The target is a putative pre-16S rRNA nuclease from a Chloroflexota bacterium.

Target sequence: MRWIGVDYGESYIGVAVSNDNNTMAIPKEIILFNNHIMFFTSMLELDAFQGFVVGLPMHLSGHEGVLAEKARKFGTHLNEQFKLKIIYEDERLTSKQSESIPRKKKARYDDIAASIILQQYLDRK

Starting minibinder sequence: DDDDDDDDDDEEEIVDLFREFANAIYKLHNDVKKGNSSNSEEEIEKLKRLKKKFKKLSKKIRKTKLSKLIRKQFKQSTKQFFKLEREVERRQ

Backbone model:
């Protein structure tokens, strides 16, 4: 069964999905946060998924800040709403790689960021 | 600085090409796995188009300083593309 990759943000959520054999992450969508229940409900009605892989935006030192805490709360919320597995994936390399990208431009790439998060998980399985 | 030039247009184009490339890999992989296409000629034609996307994207990536995020994802997609190419050609 496939996985859903999630790049959590307060305004936007990046979404990725795995291929059928869970070897490749594919960017899927950038959604408004307020639309995520409707979006994921529709997606789960159309295809079978085993869970969500949620990125944790950690400081390079390994400390979890406010945004990582919010991402964990979002993951708990997803589990409560959809009763699917939640995997948390460390974004330290992803966060470092995106440091040179302006925030406005980074929002345009949230689906790609989600696919990197998901791919990292798929590679270590 | 790695990328202080005004490369925004090139980076956006590369990101769009990457989305197209990744989705094309996904679609062809599903077709091959499911056997939905009984027409191997159709699979080869899709592979040819995917090869064109790969070449175009590779060329632009070499010419442009990009974030490590996009380079990492392109590297992973390239691995999947080569696996898919071998599978399609094996089925011929």
């Amino acid at each position: 069964m496939r996985w859903i990759g999630v790049d959590y943000g307060e305004s936007y959520i990046g979404v990725a999905v795995s291929n059928d054999n869970n070897t490749m992450a594919i960017p899927k969508e950038i959604i408004l946060f307020n639309n995520h229940i409707m979006f994921f409900t529709s997606m789960l009605e159309l295809d079978a998924f085993q869970g969500f892989v949620v990125g944790l935006p950690m400081h390079l030192s390994g400390h979890e800040g406010v945004l990582a805490e919010k991402a964990r709360k979002f993951g708990t919320h997803l589990n409560e709403q959809f009763k699917l597995k939640i995997i948390y994936e460390d974004e330290r390399l992803t966060s470092k790689q995106s440091e040179s990208i302006p925030r406005k431009k980074k929002a345009r790439y949230d689906d790609i960021a989600a696919s990197i998060i998901l791919q990292q998980y798929l590679d270590r399985k | 600085d790695d990328d202080d030039d005004d490369d925004d247009d090139d980076e956006e184009e590369i990101v769009d090409l990457f989305r197209e490339f990744a989705n094309a890999i996904y679609k062809l992989h599903n077709d091959v796995k499911k056997g939905n296409s009984s027409n191997s000629e159709e699979e080869i034609e899709k592979l040819k188009r995917l090869k064109k996307k790969f070449k175009k994207l590779s060329k632009k990536i070499r010419k442009t300083k990009l974030s490590k995020l996009i380079r990492k994802q392109f590297k992973q997609s390239t691995k999947q593309f080569f696996k898919l190419e071998r599978e399609v050609e094996r089925r011929q």

All structures and binding outcomes described here were predicted by computer, and none was measured.

## Round 1: L69P

L69P ranked worse than the starting design, which remained the current lead. Leu69, in the binder's third helix, had rested against the target's Ile112, Ala113 and Ile116. The proline variant could not be placed reliably on the target. Proline is shorter and lacks the backbone NH that a helix uses for hydrogen bonding, so it may have disturbed both packing and helix shape.

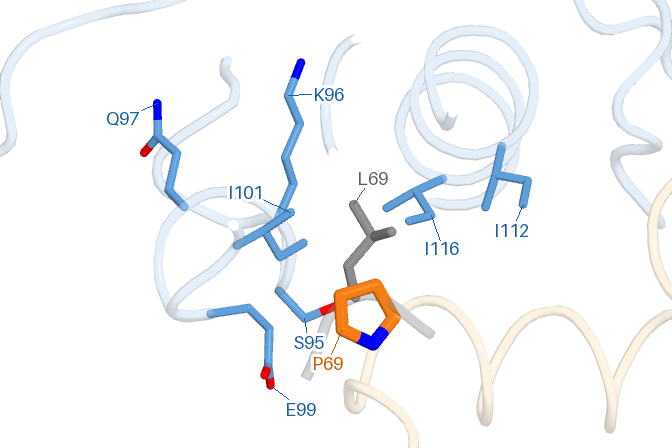
L69P near the target's Ile101, Ile112 and Ile116, with the old side chain gray, the new one orange and target residues blue. The close-ups each come from a single predicted structure, whose polar contacts are dashed; the text counts only contacts that most of the models share.

## Round 2: R19Y+Q73R

R19Y+Q73R was a predicted loss and was dropped. Arg19, in the binder's first helix, had formed a salt bridge with the target's Asp111 and a hydrogen bond to its Arg108 backbone. The binder's Gln73 had lain against target residues Ser115 and Ile116. No dependable binding arrangement emerged. Tyrosine cannot supply the charge for that salt bridge, though either change could have been responsible.

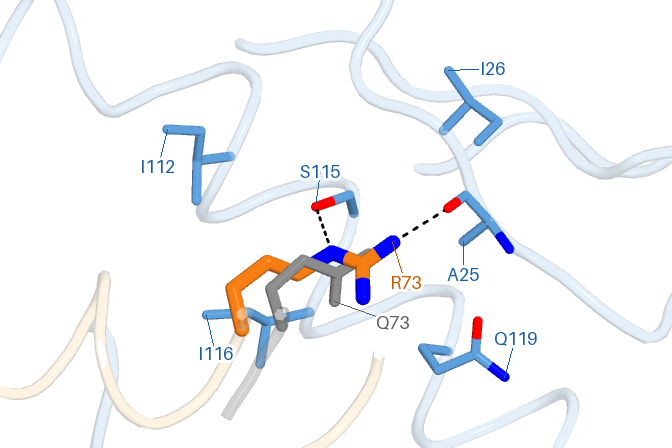
Q73R with the target's Ser115, Ile116 and Gln119.

## Round 3: I25F+K72I

I25F+K72I was predicted to be damaging, so the current lead stayed. The binder's Ile25, in helix 1, had touched the target's Met24, while its Lys72, in helix 3, had touched the target's Ile116. Hydrophobic replacements looked reasonable beside those partners, but the modelled complex became uncertain, and the contacts did not reveal why.

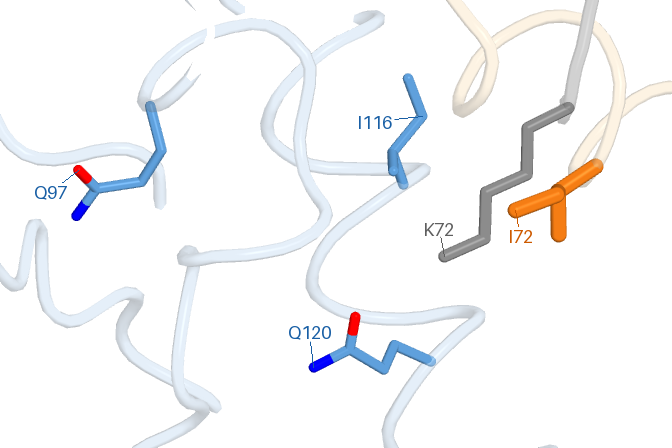
K72I with the target's Gln97, Ile116 and Gln120.

## Round 4: E12A+Q80V

E12A+Q80V was predicted to be tolerated, ranking about level with the current lead, and was not kept. Alanine in helix 1 gave up Glu12's salt bridge to the target's Arg108. Valine in helix 3 gave up Gln80's hydrogen bonds to the target's Thr23 but stayed against its Met24. Meanwhile, the binder's Gln76 picked up a hydrogen bond to the Thr23 backbone, and its Ser77 settled against Met24.

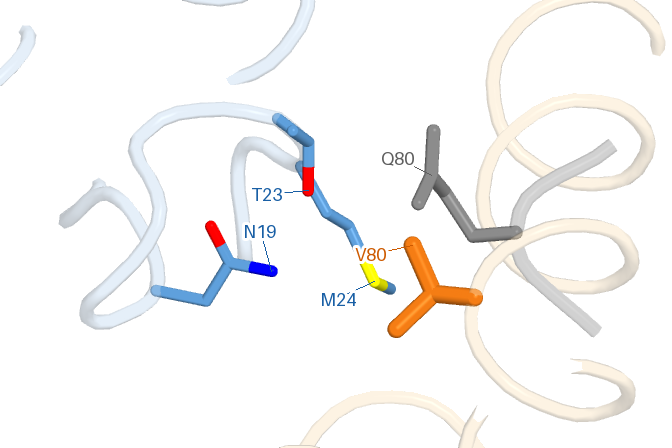
Q80V with the target's Asn19, Thr23 and Met24.

## Round 5: Q80V

On its own, Q80V brought a predicted gain and became the current lead. Valine again traded away the hydrogen bonds to the target's Thr23 while keeping contact with Met24, and the binder's Leu69 now reached the target's Ile101. A small hydrophobic group probably suited the methionine better than a polar amide, whose exposed hydrogen bonds compete with water. Comparison with the previous round suggested that E12A had cancelled this benefit.

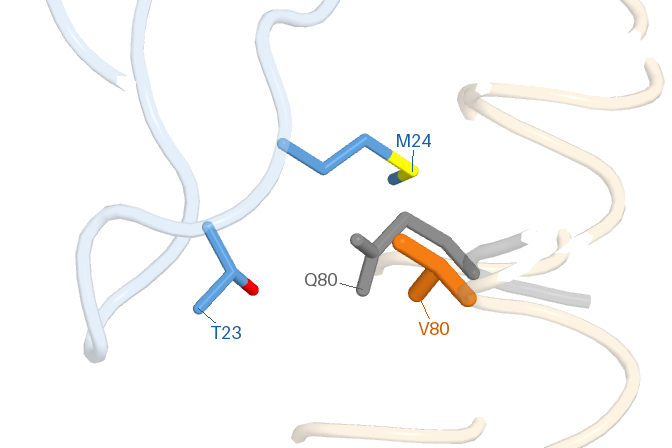
Q80V beside the target's Thr23 and Met24.

## Round 6: K33I+Q76F

K33I+Q76F ranked far worse and was discarded. The binder's Lys33, in helix 1, had only grazed the target's Asp20, and its Gln76, in helix 3, had leaned on the target's Gln119. The variant's position on the target was unresolved. Both changes put hydrophobic groups beside polar partners, a possible mismatch, but their separate effects were unknown.

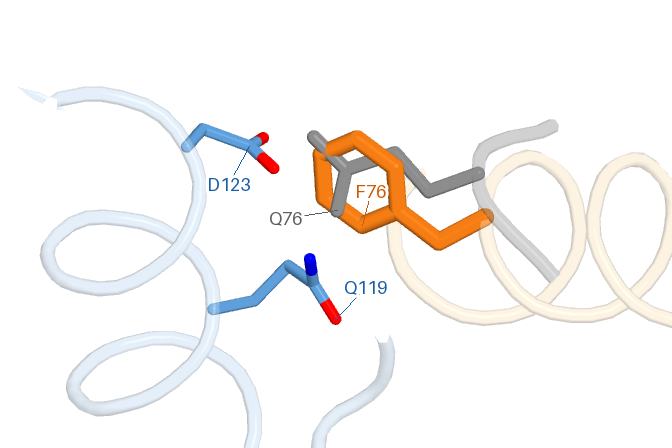
Q76F with the target's Gln119 and Asp123.

## Round 7: E12D+R19H

A large predicted loss followed E12D+R19H, and the pair was rejected. The binder's Glu12 had paired with the target's Arg108, while its Arg19 had engaged target residues Pro27, Arg108 and Asp111. No convincing complex was modelled afterward. Aspartate keeps its charge but has less reach, and histidine is shorter than arginine and mostly neutral, so both salt bridges may have suffered.

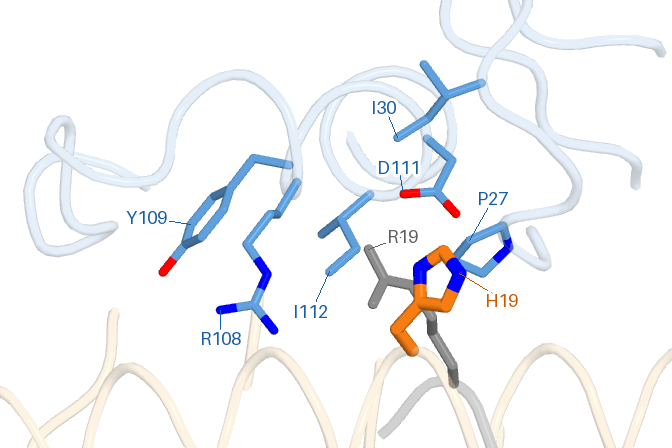
R19H among the target's Pro27, Arg108, Asp111 and Ile112.

## Round 8: Q76M

Q76M ranked about the same as the current lead and was not adopted. Methionine kept the glutamine's contact with the target's Gln119 and also reached its Thr23 and Met24. The position evidently accepted a flexible nonpolar side chain, but touching more of the target did not improve predicted binding.

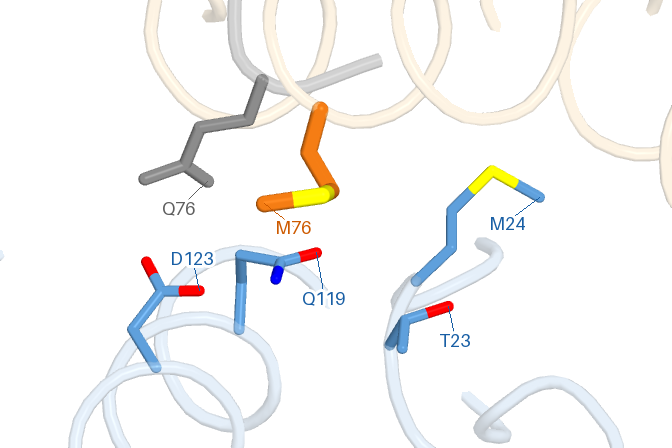
Q76M with the target's Thr23, Met24, Gln119 and Asp123.

## Round 9: I70A

I70A was predicted to be severely damaging and was set aside. Ile70, in the binder's helix 3, had only brushed the target's Ile112, yet the alanine variant had no reliable placement. So light a contact hardly explained the result. Perhaps the isoleucine helped hold the binder's own helices in position.

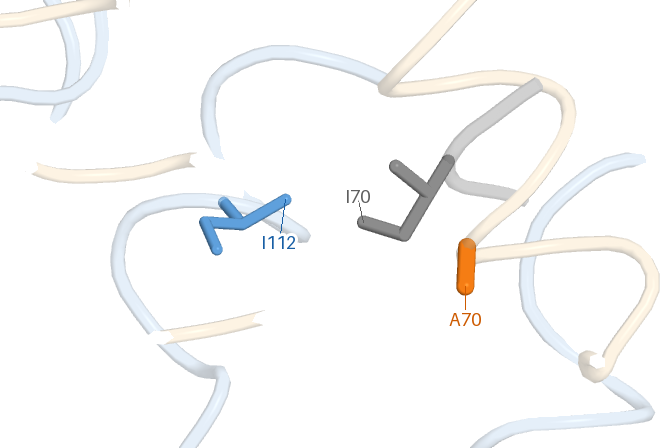
I70A beside the target's Ile112.

## Round 10: D8A

D8A was predicted to be tolerated, with no real gain, and the current lead kept its aspartate. Asp8, early in the binder's helix 1, had rested against the target's Lys105, whereas alanine only skimmed Lys105 and Tyr109. This particular negative charge seemed dispensable, perhaps because many acidic binder residues surrounded it.

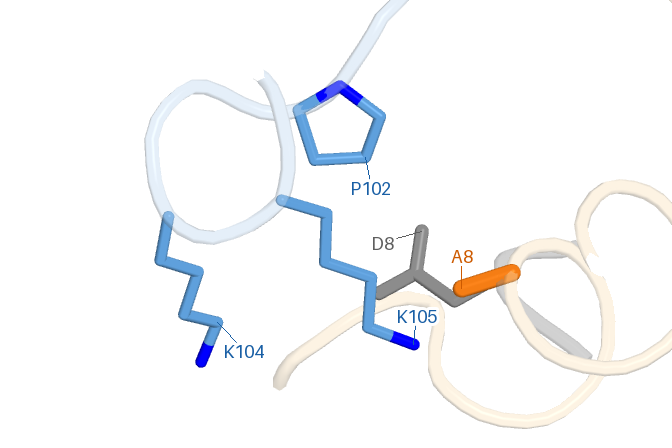
D8A with the target's Pro102, Lys104 and Lys105.

## Round 11: L69M

L69M ranked worse and was not carried forward. The binder's Leu69 had touched the target's Ile101, Ile112 and Ile116, and methionine held on to only the latter two. A new hydrogen bond from the binder's His29 to the target's Asn21 did not make up the difference. Leucine's branched shape may have fitted among these isoleucines better than a slender, flexible chain.

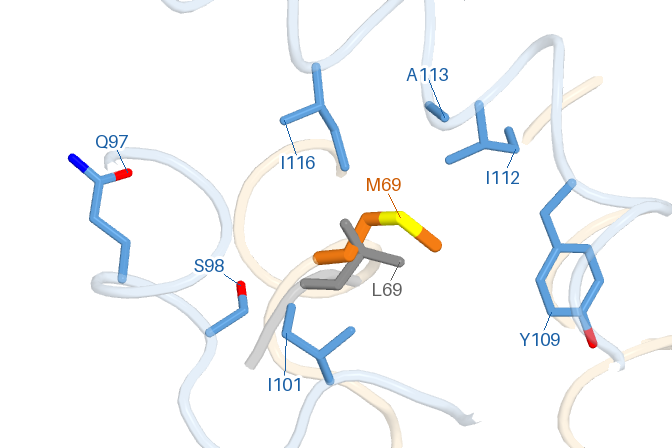
L69M among the target's Ile101, Ile112 and Ile116.

## Round 12: A22I+Y26K

A22I+Y26K produced a large predicted loss, leaving the current lead in place. In the binder's helix 1, Ala22 had sat at the edge of contact with the target's Met24, Ile26 and Pro27. The binder's Tyr26 had covered target residues Arg2, Asn19 and Ile26, with a hydrogen bond to Arg2. The variant's binding mode was uncertain. Isoleucine may have crowded a tight space, or lysine may have failed by replacing a ring with positive charge beside an arginine.

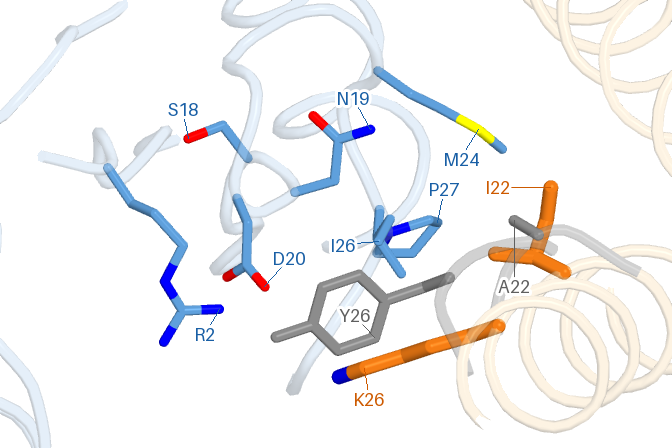
A22I+Y26K with the target's Arg2, Asn19, Met24, Ile26 and Pro27.

## Round 13: E11D

E11D was predicted to be advantageous and joined Q80V in the current lead. Glu11, in helix 1, had made only glancing contact with the target's Ser100, Pro102 and Tyr109. Aspartate formed a salt bridge with the target's Lys105, suggesting that the shorter side chain placed the same charge more usefully. The binder's Leu66 also met the target's Tyr109, although contacts with target residues Pro27, Ile101 and Gln119 were lost elsewhere.

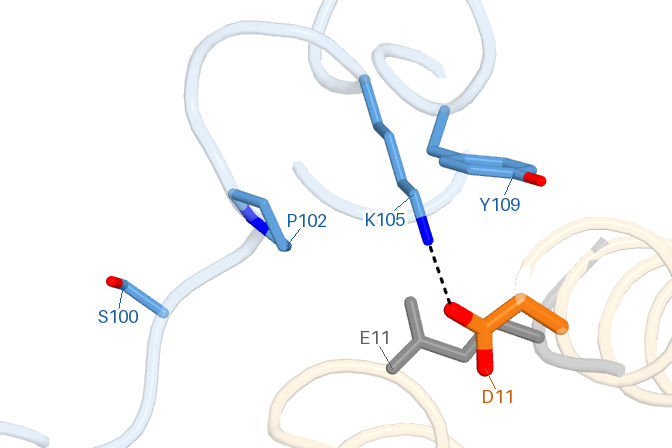
E11D with the target's Ser100, Pro102, Lys105 and Tyr109.

## Round 14: K72G+Q73N

K72G+Q73N ranked better, and both changes entered the current lead. The binder's Lys72 had by now no consistent partner, and glycine merely grazed the target's Gln119. Where Gln73 had simply rested on the target's Ile116, Asn73 also touched Gln119 and hydrogen-bonded to both the side chain and backbone of the target's Ser115.

Helix 1 gained a hydrogen bond from Asn23 to the target's Pro27 backbone and contacts with its Ile26 and Pro27, while some binder packing against Ile112 and Ile116 disappeared. The shorter amide plausibly fitted Ser115 better, but neither change was tested alone.

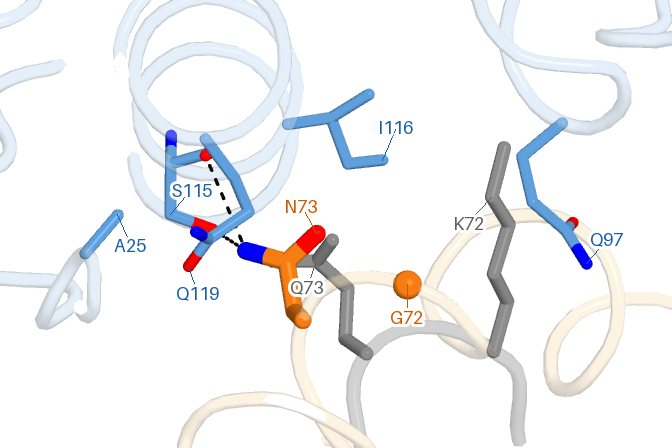
K72G+Q73N with the target's Ser115, Ile116 and Gln119.

## Round 15: L69P

In this newer background, L69P ranked far worse and was rejected. Proline touched the target's Ile116 instead of Ile101, and the hydrogen bonds from binder Asn23 to target Pro27 and from binder Tyr26 to target Asp20 vanished. The binder's Asp16 and His29 found new polar partners, but its Arg19 came close to the like-charged target Arg108. These scattered shifts suggested that proline had unsettled the whole interface.

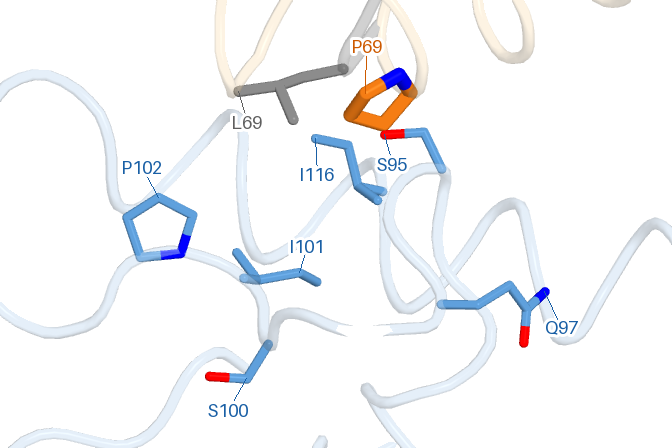
L69P with the target's Ser100, Ile101, Pro102 and Ile116.

## Round 16: F18V+L69F

F18V+L69F was predicted to be highly damaging and went no further. The binder's Phe18, in helix 1, had lain against the target's Pro27, and its Leu69 against the target's Ile101. No trustworthy complex resulted. Valine may have left a gap over the proline, or phenylalanine may have been too bulky for leucine's place.

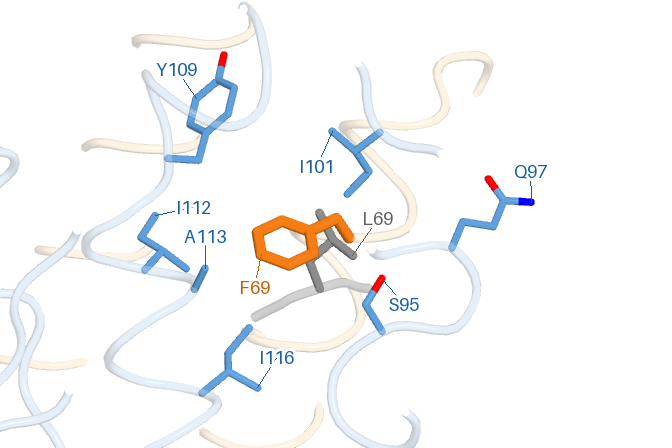
L69F among the target's Ile101, Tyr109, Ile112 and Ile116.

## Round 17: V15G+Y26F

V15G+Y26F gave a predicted gain and became the current lead. In helix 1, Val15 had pressed against the target's Tyr109 and Ile112, while glycine scarcely reached Ile112. Phe26 lost tyrosine's hydrogen bonds to the target's Arg2 and Asp20 but preserved its packing on Arg2, Asn19 and Ile26.

The binder's Arg19 and Leu66 now reached the target's Ile112, and its Lys68 met the target's Glu99. Removing the valine may have made room, and the ring at position 26 seemed to matter more than its hydroxyl, though the credit could not be divided.

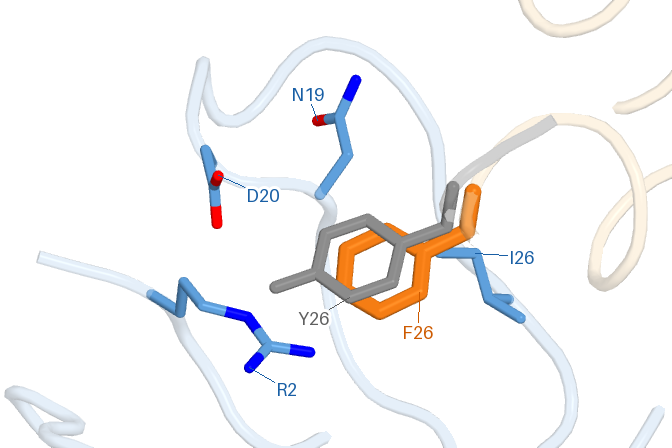
Y26F with the target's Arg2, Asn19, Asp20 and Ile26.

## Round 18: S77A

S77A was a predicted loss, so the current lead retained its serine. Alanine, in helix 3, made firmer contact with the target's Met24, and the binder's Asp8, Glu12 and His29 gained contacts too. However, binder residues Arg19, Leu66 and Lys68 lost their packing against the target's Asp111, Ile112 and Glu99, respectively. The local improvement apparently came at the expense of fit elsewhere.

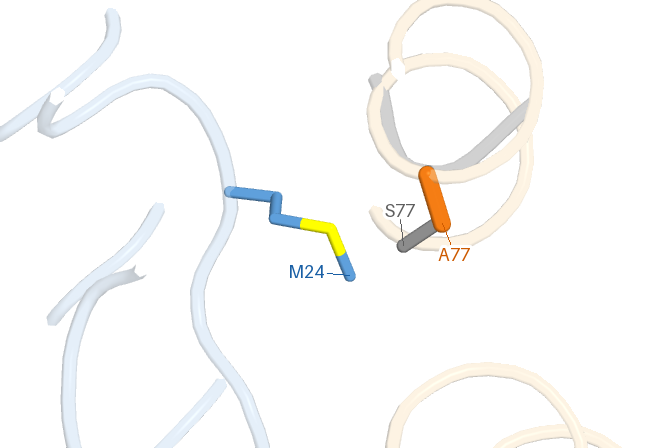
S77A beside the target's Met24.

## Round 19: L66M+L69P

L66M+L69P ranked far worse and was discarded. In the binder's helix 3, Leu66 had nestled against the target's Tyr109 and Ile112, and Leu69 against its Glu99 and Ile101. The variant could not be positioned with confidence. Proline was the likelier cause, having twice been damaging alone, while methionine's effect remained unknown.

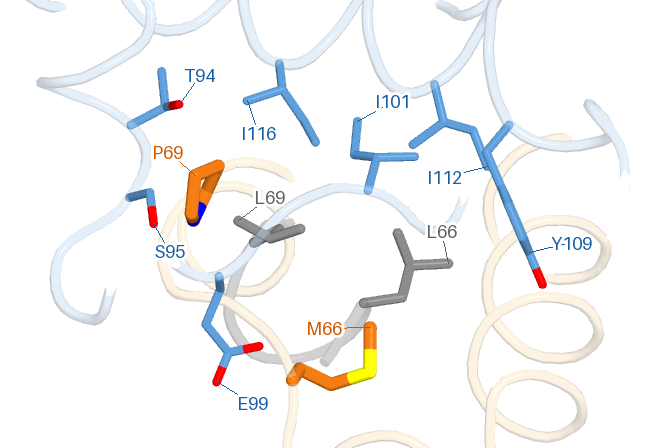
L66M+L69P laid onto the earlier design's pose, with the target's Glu99, Ile101, Tyr109 and Ile112.

## The resulting design

The best design overall came from round 17 and carried E11D+V15G+Y26F+K72G+Q73N+Q80V. It ranked far better than the starting design, and its interface was predicted with confidence.

Final sequence: DDDDDDDDDDDEEIGDLFREFANAIFKLHNDVKKGNSSNSEEEIEKLKRLKKKFKKLSKKIRKTKLSKLIRGNFKQSTKVFFKLEREVERRQ

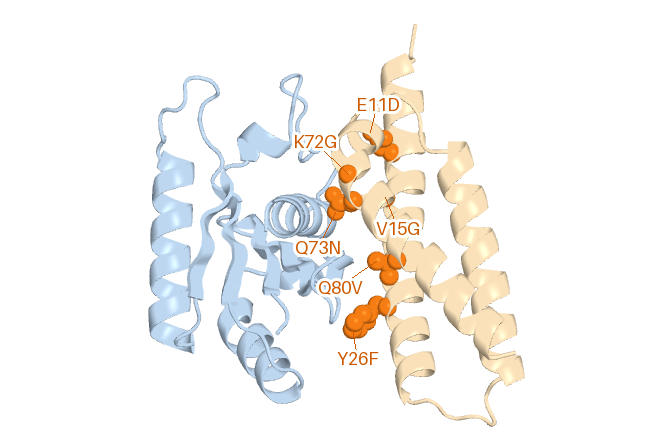
The whole final complex, with the target pale blue, the binder pale orange and side chains that differ from the start as orange spheres.

## What this target wants from a binder

Along helix 1, the predictions favored arginine at position 19, where length and charge served the target's Asp111 and Arg108 backbone together. They favored keeping aromatic rings at 18, against the target's Pro27, and at 26, against its Arg2, Asn19 and Ile26, with no hydroxyl needed. The binder's small Ala22 and hydrophobic Ile25 fitted against the target's Ile26 and Met24, while Asn23 bonded to the Pro27 backbone and Lys33 paired with Asp20. Aspartate was preferred to glutamate at 11, although its salt bridge was not a feature of the final model.

Along helix 3, the predictions favored medium-sized hydrophobic side chains: Leu66 against the target's Tyr109 and Ile112, Leu69 against Ile101, Ile70 against Ile116, and Val80 against Met24. Polar groups fitted where they had specific partners, with Asn73 at the target's Ser115 and Lys68 at its Glu99. Glycines at 15 and 72 were accepted, but only tested in pairs with other changes.

The predictions argued against replacing Leu69, especially with proline, and against trimming Ile70 or Ser77 to alanine. Pairs that removed Arg19 or either aromatic ring also ranked worse. Extra contact alone was a poor guide, and a change was best judged by how the whole modelled interface responded.